Mutating an antibody Fv against a DUF1488 family protein

The starting design is an antibody Fv, modelled against a helix and the neighbouring strands of a DUF1488 family protein from Hyphomicrobiales. Every structure and binding effect here is a model prediction, and experiments might show otherwise.

Target: MGSYRISVRRDIALAEFSVGVHDESCKSLARVDALSTMHAKKVARDLISLVRRRDPDGVFTVRRDLRPTA

Starting design: VH: QVQLPESGPRLVKPSETLSLTCSVSGESINNSNYYWTWIRQHPGKGLEWIGNIDFTGGTDYSPSLKTRLTISIDTSKNQFYLRLNSATAADTAVYYCAREREFTGERVIFGSPLDVWGQGTTVTVSS VL: DIVMTQSPLSLPVTPGEPASISCRSSQSLVDSDGQTYLDWYLQKPGQSPQLLIYLASNRFSGVPDRFSGSGSGTYFTLKISRVEAEDVGVYYCMQDVEEPYTFGQGTKVEIK

Modelled complex:
């Protein structure tokens, strides 16, 4: 039963959002681009589903990092 | 207490631009946990989601309005705005601003519940 | 766009009696995370809408426990176990599983 973090980052240069999931050790497990806020929400839901296939009792926190990339 | 008063002209002529301001009080609009949302209410059609904006300026628009619609934000004034070009009688409605709760830090809410609403302002499009 | 259909459109009630409002969606509101993206709002006369229920069954802060939401998939119910005079107004369901977010046409609850 792991703890995971969903990160939502704004990427002004390429895509509207970049959505990732990390484990407690800050190891990146997946990263997917999204083109809108709703697309980013659906990607986050999909990432939760993918992690729960291997860890059904996994717990998640969601963090938005909206600082623009230089 | 968070409040979201709407303001702007109540009468707009056809083909002109409908412009509204939502003034957020009781909290900073500069908050990554929320989207700032416009909703309108038609007597015959009921409630319609128009679109939203986050504090960085990222927007989502209803596809039916997208070509005429601009939502913008000014975090220094704690305000966000609605512009709807080429107004027609079909744009006559009560317009609400609302707070849309998304991704929260230690508490996860993935839906888009509209947990705070303004009082609404009536806009009539008529010659 | 997801079409939301409410029934009944008008619901006369007697205070103290239970009331039930249904909402049906043109497609499932359950997403890949297993959550159901359906909210309920009440618009009291002369007021703006207020949130009652989110994620189909969770009462929003300050909402009395006589209100309960249920349902999954495409059929949803809001129940009021004992209607009070202050519960009059128009009730709306809304889906927020995908944009554009869409509302039901409303159910007007009024005293007989």
């Amino acid at each position: 039963m792991g703890s995971y973090r969903i990160s939502v980052r704004r990427d002004i240069a390429l895509a509207e959002f970049s959505v990732g999931v990390h484990d407690e050790s800050c190891k990146s497990l997946a990263r997917v681009d999204a083109l809108s806020t709703m697309h980013a929400k659906k990607v986050a839901r999909d990432l939760i589903s993918l992690v729960r296939r291997r860890d059904p009792d996994g717990v998640f926190t969601v963090r938005r990092d909206l600082r623009p990339t230089a | 207490q968070v409040q979201l008063p709407e303001s702007g002209p109540r009468l707009v002529k056809p083909s002109e631009t409908l412009s509204l301001t939502c003034s957020v009080s009781g909290e900073s609009i500069n908050n990554s946990n929320y989207y700032w949302t416009w909703i309108r209410q038609h007597p015959g059609k009921g409630l319609e989601w128009i679109g939203n904006i986050d504090f960085t300026g990222g927007t989502d628009y209803s596809p039916s309005l997208k070509t005429r619609l601009t939502i913008s934000i000014d975090t220094s004034k704690n305000q966000f705005y609605l512009r709807l070009n080429s107004a027609t009688a079909a744009d006559t409605a009560v317009y609400y601003c609302a707070r849309e709760r998304e991704f929260t830090g230690e508490r996860v809410i993935f839906g888009s519940p509209l947990d705070v609403w303004g009082q609404g302002t009536t806009v009539t499009v008529s010659s | 766009d997801i079409v939301m259909t409410q029934s009944p459109l008008s619901l006369p009630v007697t205070p103290g009696e239970p009331a039930s409002i249904s909402c049906r969606s043109s497609q499932s509101l359950v997403d890949s995370d297993g959550q159901t993206y359906l909210d309920w709002y009440l618009q009291k006369p002369g007021q703006s809408p207020q949130l009652l229920i989110y994620l189909a069954s969770n009462r929003f802060s300050g909402v009395p426990d006589r209100f309960s939401g249920s349902g999954s998939g495409t059929y949803f119910t809001l129940k009021i176990s004992r209607v009070e005079a202050e519960d009059v107004g128009v009730y709306y369901c809304m889906q927020d599983v995908e944009e554009p977010y869409t509302f039901g046409q409303g159910t007007k609850v009024e005293i007989k």

Heavy and light chain residues carry the prefixes H: and L: and are numbered sequentially along each chain, not by an antibody scheme. Unprefixed residues belong to the target.

The light chain faces the helix, where L:Asp31 forms salt bridges with Lys42 and Arg45. CDR-H3 spans helix and strand, with H:Phe110 resting on Ala44, Ile48 and Val62, and H:Glu100 and H:Ser112 engaging Lys41. CDR-H1 and CDR-H2 cover Arg10, Thr37, Arg64 and Leu66. Each round mutates the incumbent, the best design so far, and its mutations are carried forward only if predicted binding improves.

The first round introduces H:S32W in CDR-H1, where the serine grazes Arg64 and Leu66. Built from the incumbent, this variant is predicted to be the weaker binder. No reliable pose emerges, but an indole may be too bulky for this spot beside the strand.

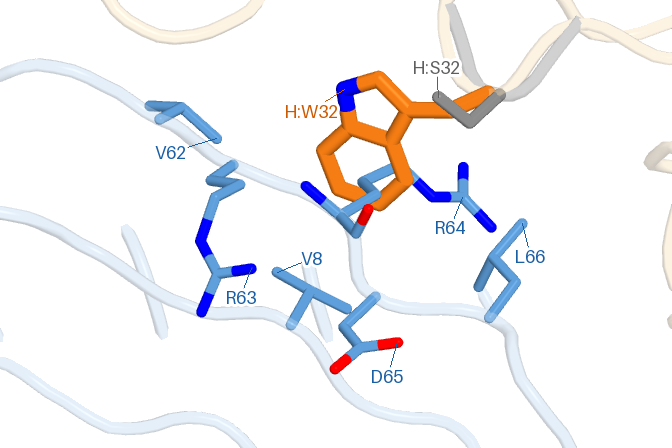
H:S32W laid onto the earlier pose near Arg64 and Leu66, with the old side chain gray, the new one orange and target residues blue. Only one of the repeated predictions is pictured each time, with dashes for its possible hydrogen bonds; the discussion ignores those that don't recur across predictions.

Round two pairs H:S32K with H:G58Y, replacing the same serine and a CDR-H2 glycine that brushes Arg10. With both, the Fv is predicted to bind less tightly. The pose is again uncertain. Lysine near Arg64 could be repelled, and tyrosine could strain a loop built around glycine, but the two effects cannot be separated.

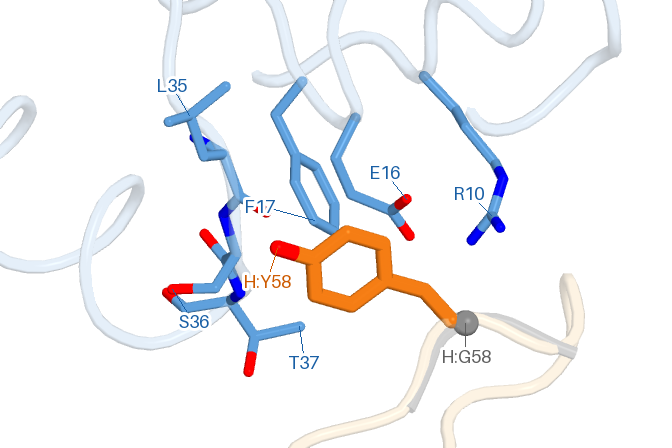
H:G58Y laid onto the earlier pose near Arg10, Phe17 and Thr37.

Round three combines H:Y34N and H:F110M. The tyrosine has no steady target contact, while the phenylalanine lies on Ala44, Ile48 and Val62 and hydrogen-bonds to Arg45 through its backbone. Predicted affinity turns out higher, and the variant becomes the incumbent. Methionine keeps the backbone bond and trades Ile48 for Lys41. H:Asn34 makes no steady contact, but nearby H:Ser32 now packs against Arg64 and bonds to its backbone. A flexible hydrophobe may fit better between helix and strand, though either mutation could be responsible.

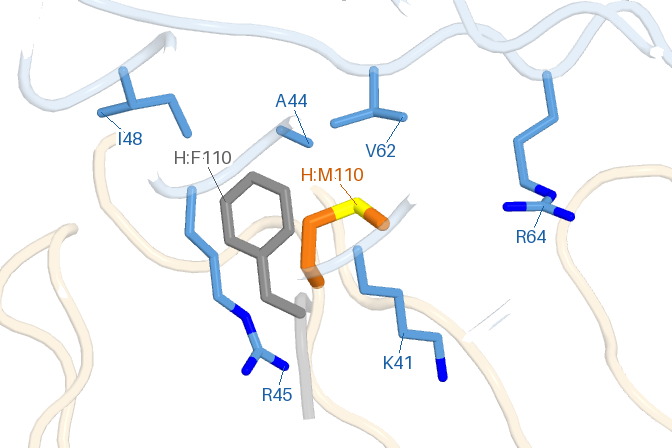
H:F110M among Lys41, Ala44, Arg45, Ile48 and Val62.

Round four tries L:Y37H in CDR-L1, whose tyrosine lies against Arg45 and hydrogen-bonds to it. The mutation appears strongly detrimental to predicted binding. The histidine cannot be placed with confidence. Its shorter side chain may fail to replace a hydrogen bond on which this incumbent depends.

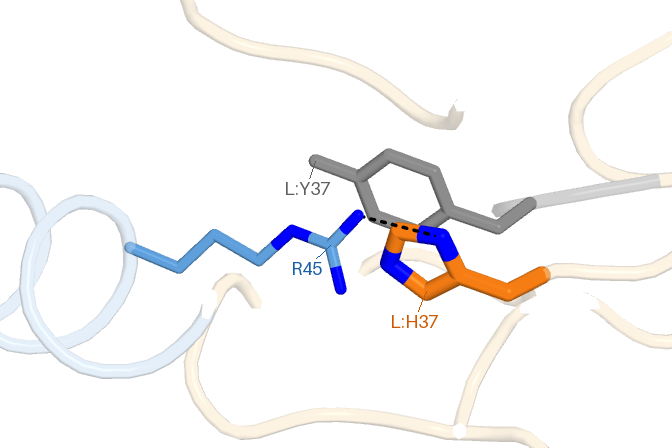
L:Y37H beside Arg45.

In round five, L:Y37E alters the same tyrosine, and L:S32H replaces a serine hydrogen-bonded to Arg45, Asp46 and Ser49. We would expect binding to be much weaker than the incumbent's. No dependable pose results. Glutamate complements arginine in charge, but the pair removes both an aromatic surface and a small hydroxyl-bearing side chain fitted to the helix, and either loss could matter.

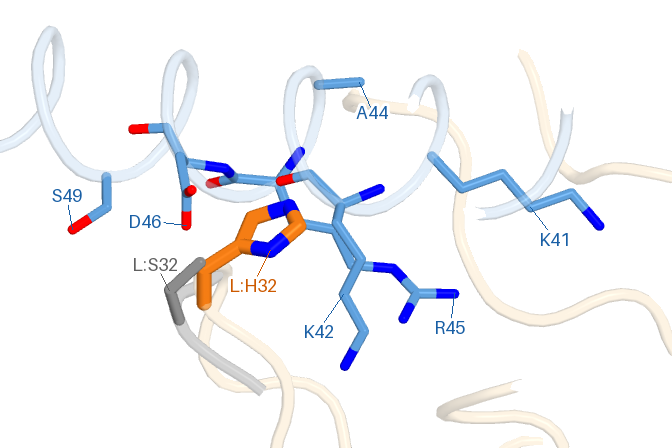
L:S32H laid onto the earlier pose near Arg45, Asp46 and Ser49.

Round six makes H:S32T, at a serine that now packs on Arg64 and hydrogen-bonds with it. The variant is predicted to be neither stronger nor weaker, so the incumbent stays. Threonine only grazes Arg64, suggesting that those bonds are dispensable and that small size matters more here.

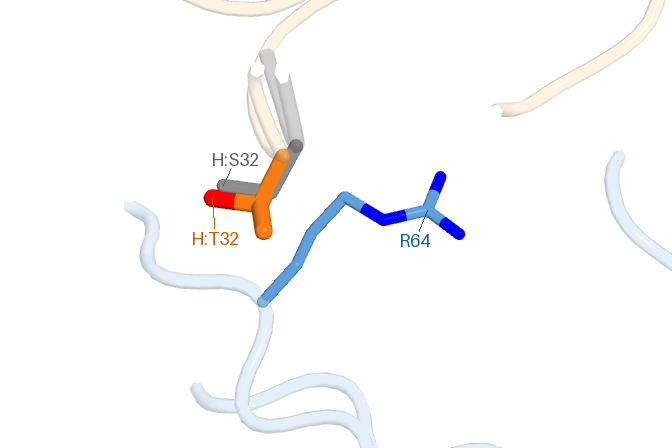
H:S32T beside Arg64.

Round seven brings H:D60N to CDR-H2, where the aspartate rests on Thr37 and bonds to the backbone of Thr37 and Met38. The Fv is predicted to bind about as tightly, and the aspartate is retained. Asparagine still hydrogen-bonds to Thr37, although H:Met110 leaves Ala44. The start of the helix seems to need a polar partner more than a charged one.

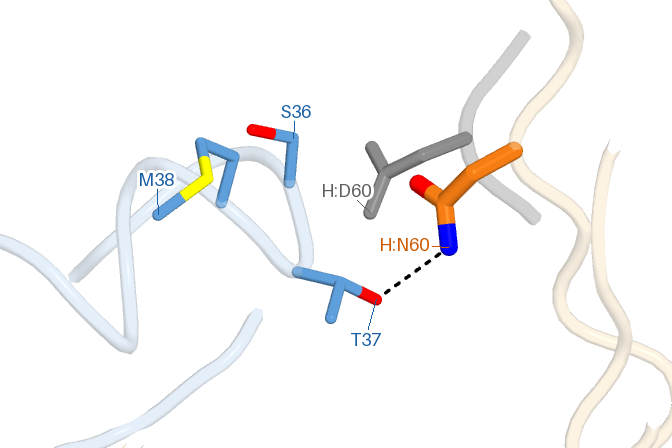
H:D60N near Ser36, Thr37 and Met38.

Round eight applies L:E99G to a CDR-L3 glutamate that leans on Met38. Computed affinity turns out higher, and the glycine is carried forward. It has no steady contact, but the heavy chain rearranges: H:Asn52 and H:Asp54 engage Thr37, and H:Phe55 packs on Arg64. Meanwhile, the bonds from H:Ser32 to the Arg64 backbone and from H:Thr56 to Arg10 are lost, as is H:Asp54 packing on Leu66. Removing a charged side chain from beside a hydrophobic methionine may let the Fv settle better.

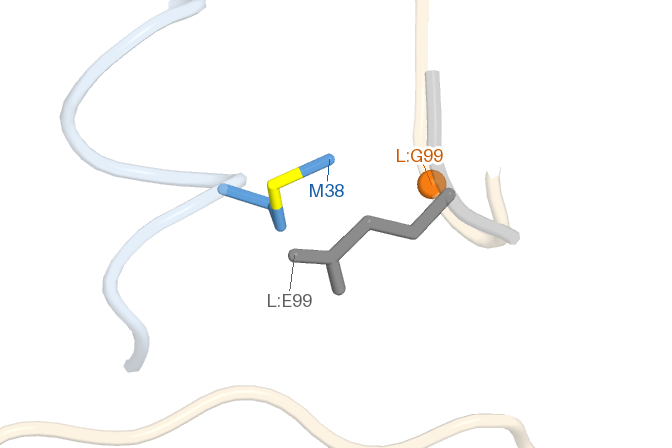
L:E99G beside Met38.

Round nine introduces H:G111V at a CDR-H3 glycine with no steady target contact. The mutation appears beneficial to modelled binding and joins the incumbent. Valine makes no steady contact either, but H:Ile109 gains packing on Phe60, H:Met110 packs on Lys41, and H:Arg107 bonds to the backbone of Pro56. At Arg45, L:Tyr37 loses its hydrogen bond and L:Asp33 its packing. The branched residue plausibly stiffens the loop in a useful shape.

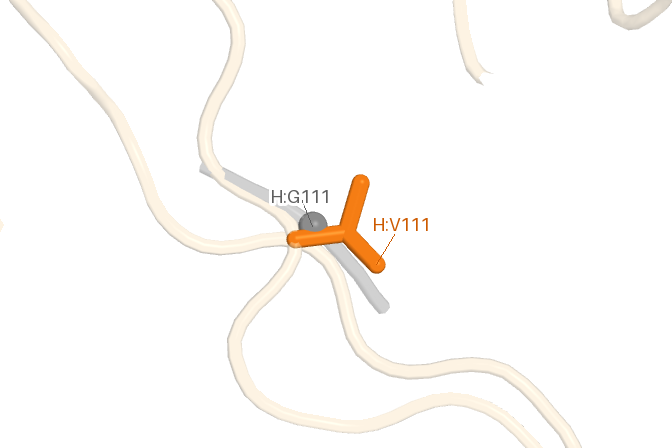
H:G111V, with no target residue close enough to be drawn.

Round ten tests H:Y35V, at a CDR-H1 tyrosine that packs on Thr37 and Arg64 and hydrogen-bonds to the latter. We would expect binding to be weaker than the incumbent's. Valine reaches only Arg64, and CDR-H3 loses contacts with Ile48, Pro56 and Phe60. New salt bridges from H:Asp54 to Arg64 and L:Asp96 to Lys41 apparently cannot replace a ring that spans helix and strand.

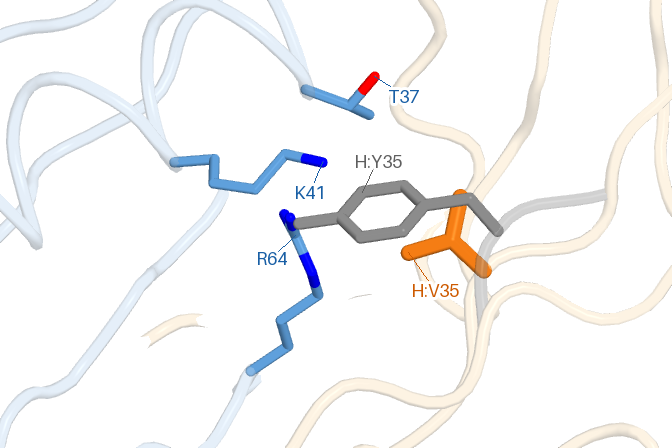
H:Y35V near Thr37, Lys41 and Arg64.

Round eleven combines H:G58Y with H:R107D. The glycine brushes Arg10, Phe17 and Thr37, while the arginine bonds to the Pro56 backbone and sits near the like charge of Arg52. The variant is predicted to be by far the weaker binder. Tyrosine packs on Arg10, Phe17, Ser36 and Thr37, but its CDR-H2 neighbours lose contacts with Thr37 and Arg64, and aspartate hardly reaches Arg52. The ring may displace its own loop, although the charge reversal could also be responsible.

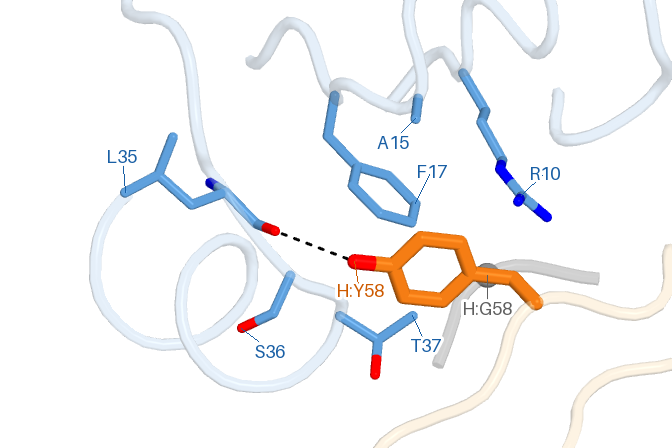
H:G58Y near Arg10, Phe17, Ser36 and Thr37.

Round twelve pairs H:S112L with L:D96L. The serine hydrogen-bonds to Lys41, and the aspartate lightly touches Arg45. With these leucines, the Fv is predicted to bind far less tightly. No reliable pose is available, but replacing polar groups with hydrocarbon probably leaves the basic side chains of the helix short of partners.

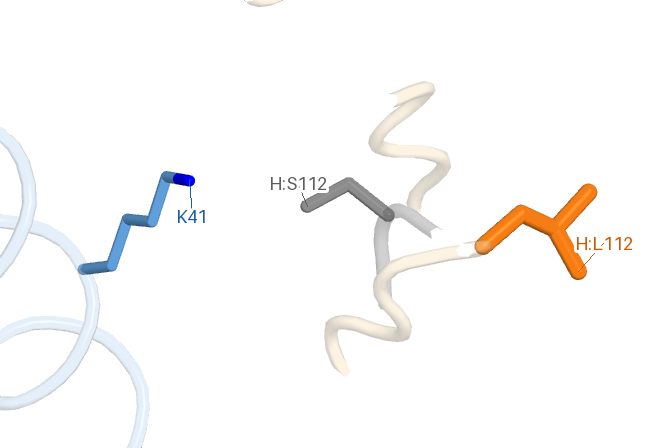
H:S112L beside Lys41.

Round thirteen joins H:E102L to L:Y37H. The CDR-H3 glutamate forms a salt bridge with Arg64, and the tyrosine now only packs on Arg45. Predicted affinity turns out higher, and both mutations are kept. Leucine skims Lys41, Val62 and Arg64, while histidine preserves the packing on Arg45. H:Asp54 takes over the Arg64 salt bridge, and H:Tyr35 and H:Arg107 lose their bonds to Arg64 and Pro56. Neither mutation can be credited alone. The contrast with round four may arise because the tyrosine's hydrogen bond has already gone, or because the leucine compensates.

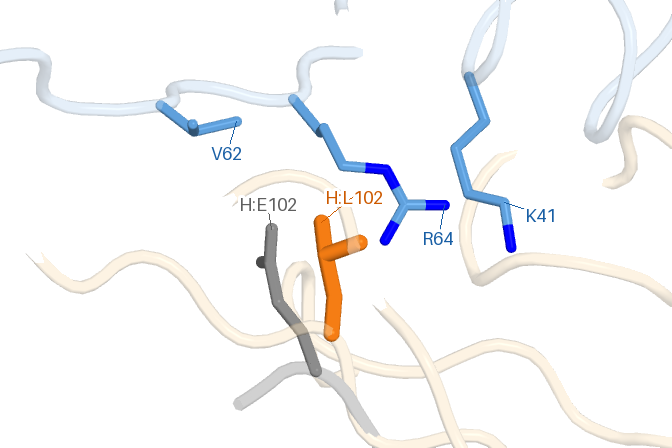
H:E102L near Lys41, Val62 and Arg64.

Round fourteen makes H:R107E, at an arginine that now just brushes Arg52. The mutation appears highly detrimental to computed binding. Yet glutamate forms a salt bridge with Arg52, and H:Val108 gains packing on Ile48 and Phe60. These contacts do not explain the result.

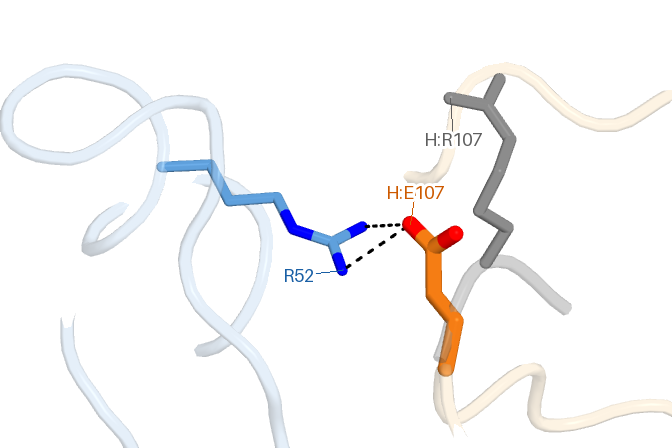
H:R107E beside Arg52.

Round fifteen combines H:P113I in CDR-H3 with L:Q35E in CDR-L1, at positions lacking steady target contact. We would expect binding to be weaker than the incumbent's. Neither new residue engages the target. The heavy chain gains contacts with Phe17, Thr37 and Val62, but H:Met110 leaves Val62, and the bonds from H:Asp60 to Met38 and L:Val97 to Arg45 disappear. Losing proline may loosen CDR-H3, though the added charge could contribute.

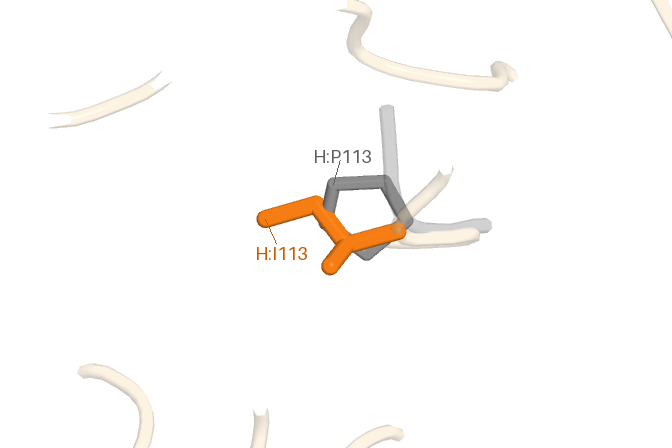
H:P113I, with no target residue near enough to be shown.

Round sixteen applies H:R107E and L:Q35E together, replacing the arginine that brushes Arg52 and the glutamine with no steady contact. The variant is predicted to be much the weaker binder. The Arg52 salt bridge forms again, and L:His37 and H:Tyr35 gain hydrogen bonds, while H:Met110 leaves Val62. Every variant with an acid in place of H:Arg107 fares much worse, suggesting a role for the arginine that its target contacts do not reveal.

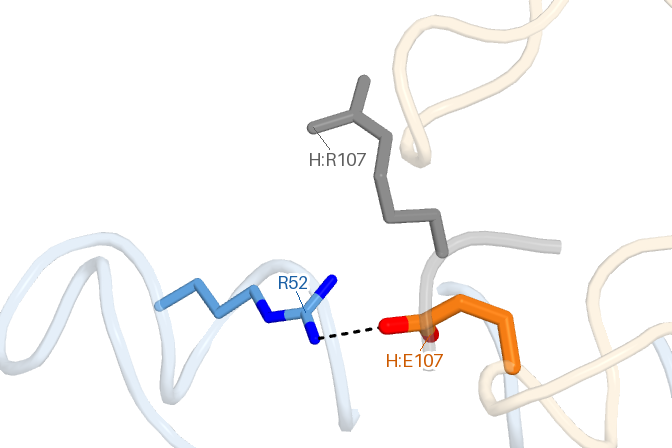
H:R107E near Arg52, with the old binder laid onto the new pose.

Round seventeen introduces H:T56R in CDR-H2, where threonine packs on Arg10 and Leu66 and bonds to Arg10 through its backbone. The Fv is predicted to bind far less tightly. Arginine keeps the backbone bond and the Leu66 contact and reaches the backbone of Asp65, but no longer packs on Arg10. A long cation probably suits this arginine-rich patch poorly.

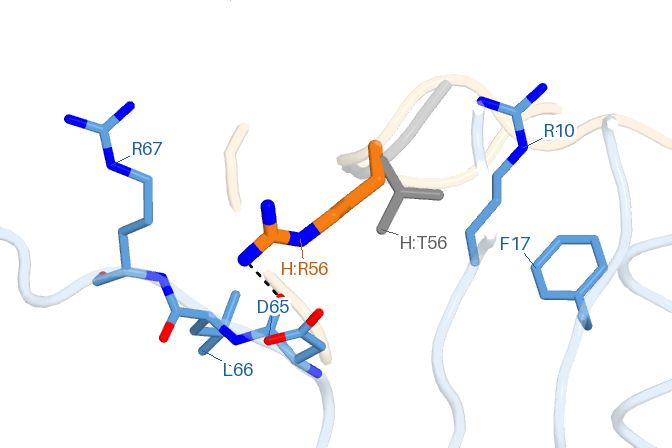
H:T56R near Arg10, Asp65 and Leu66.

The best design overall is that of round thirteen, carrying H:Y34N, H:E102L, H:F110M, H:G111V, L:Y37H and L:E99G. It is predicted to bind far better than the start, with moderate confidence in the modelled interface.

Final design: VH: QVQLPESGPRLVKPSETLSLTCSVSGESINNSNNYWTWIRQHPGKGLEWIGNIDFTGGTDYSPSLKTRLTISIDTSKNQFYLRLNSATAADTAVYYCARERLFTGERVIMVSPLDVWGQGTTVTVSS VL: DIVMTQSPLSLPVTPGEPASISCRSSQSLVDSDGQTHLDWYLQKPGQSPQLLIYLASNRFSGVPDRFSGSGSGTYFTLKISRVEAEDVGVYYCMQDVEGPYTFGQGTKVEIK

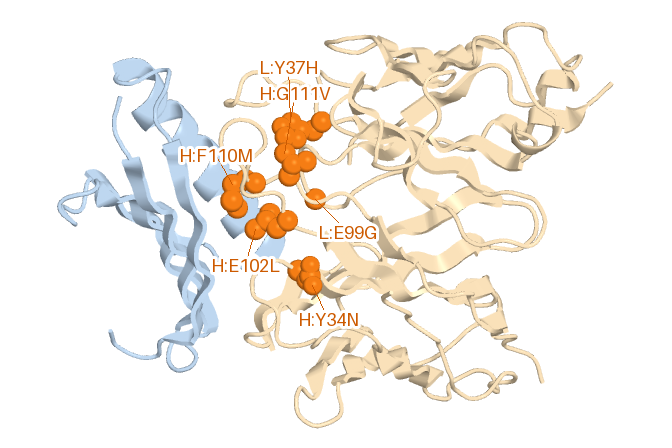
The whole final complex, with the target pale blue, the binder pale orange and side chains that differ from the start as orange spheres.

For this target, the predictions favor polar and acidic partners for the basic residues: H:Ser112, L:Asp96 and L:Tyr101 at Lys41, L:Asp31 at Lys42 and Arg45, and H:Asp54 at Arg64. They favor hydrophobes such as H:Ile109 and H:Met110 over Ala44, Ile48 and Val62, an aromatic H:Tyr35 spanning Thr37 and Arg64, and a ring at L:37 against Arg45, with histidine acceptable only in the later setting. Small residues suit H:32 and H:56, and either aspartate or asparagine serves at H:60. Gains can also come from residues with no steady contact, as with glycine at L:99 and valine at H:111. The predictions disfavor bulk at H:32, arginine at H:56, paired leucines at H:112 and L:96, and an acid at H:107, even one that forms a salt bridge with Arg52.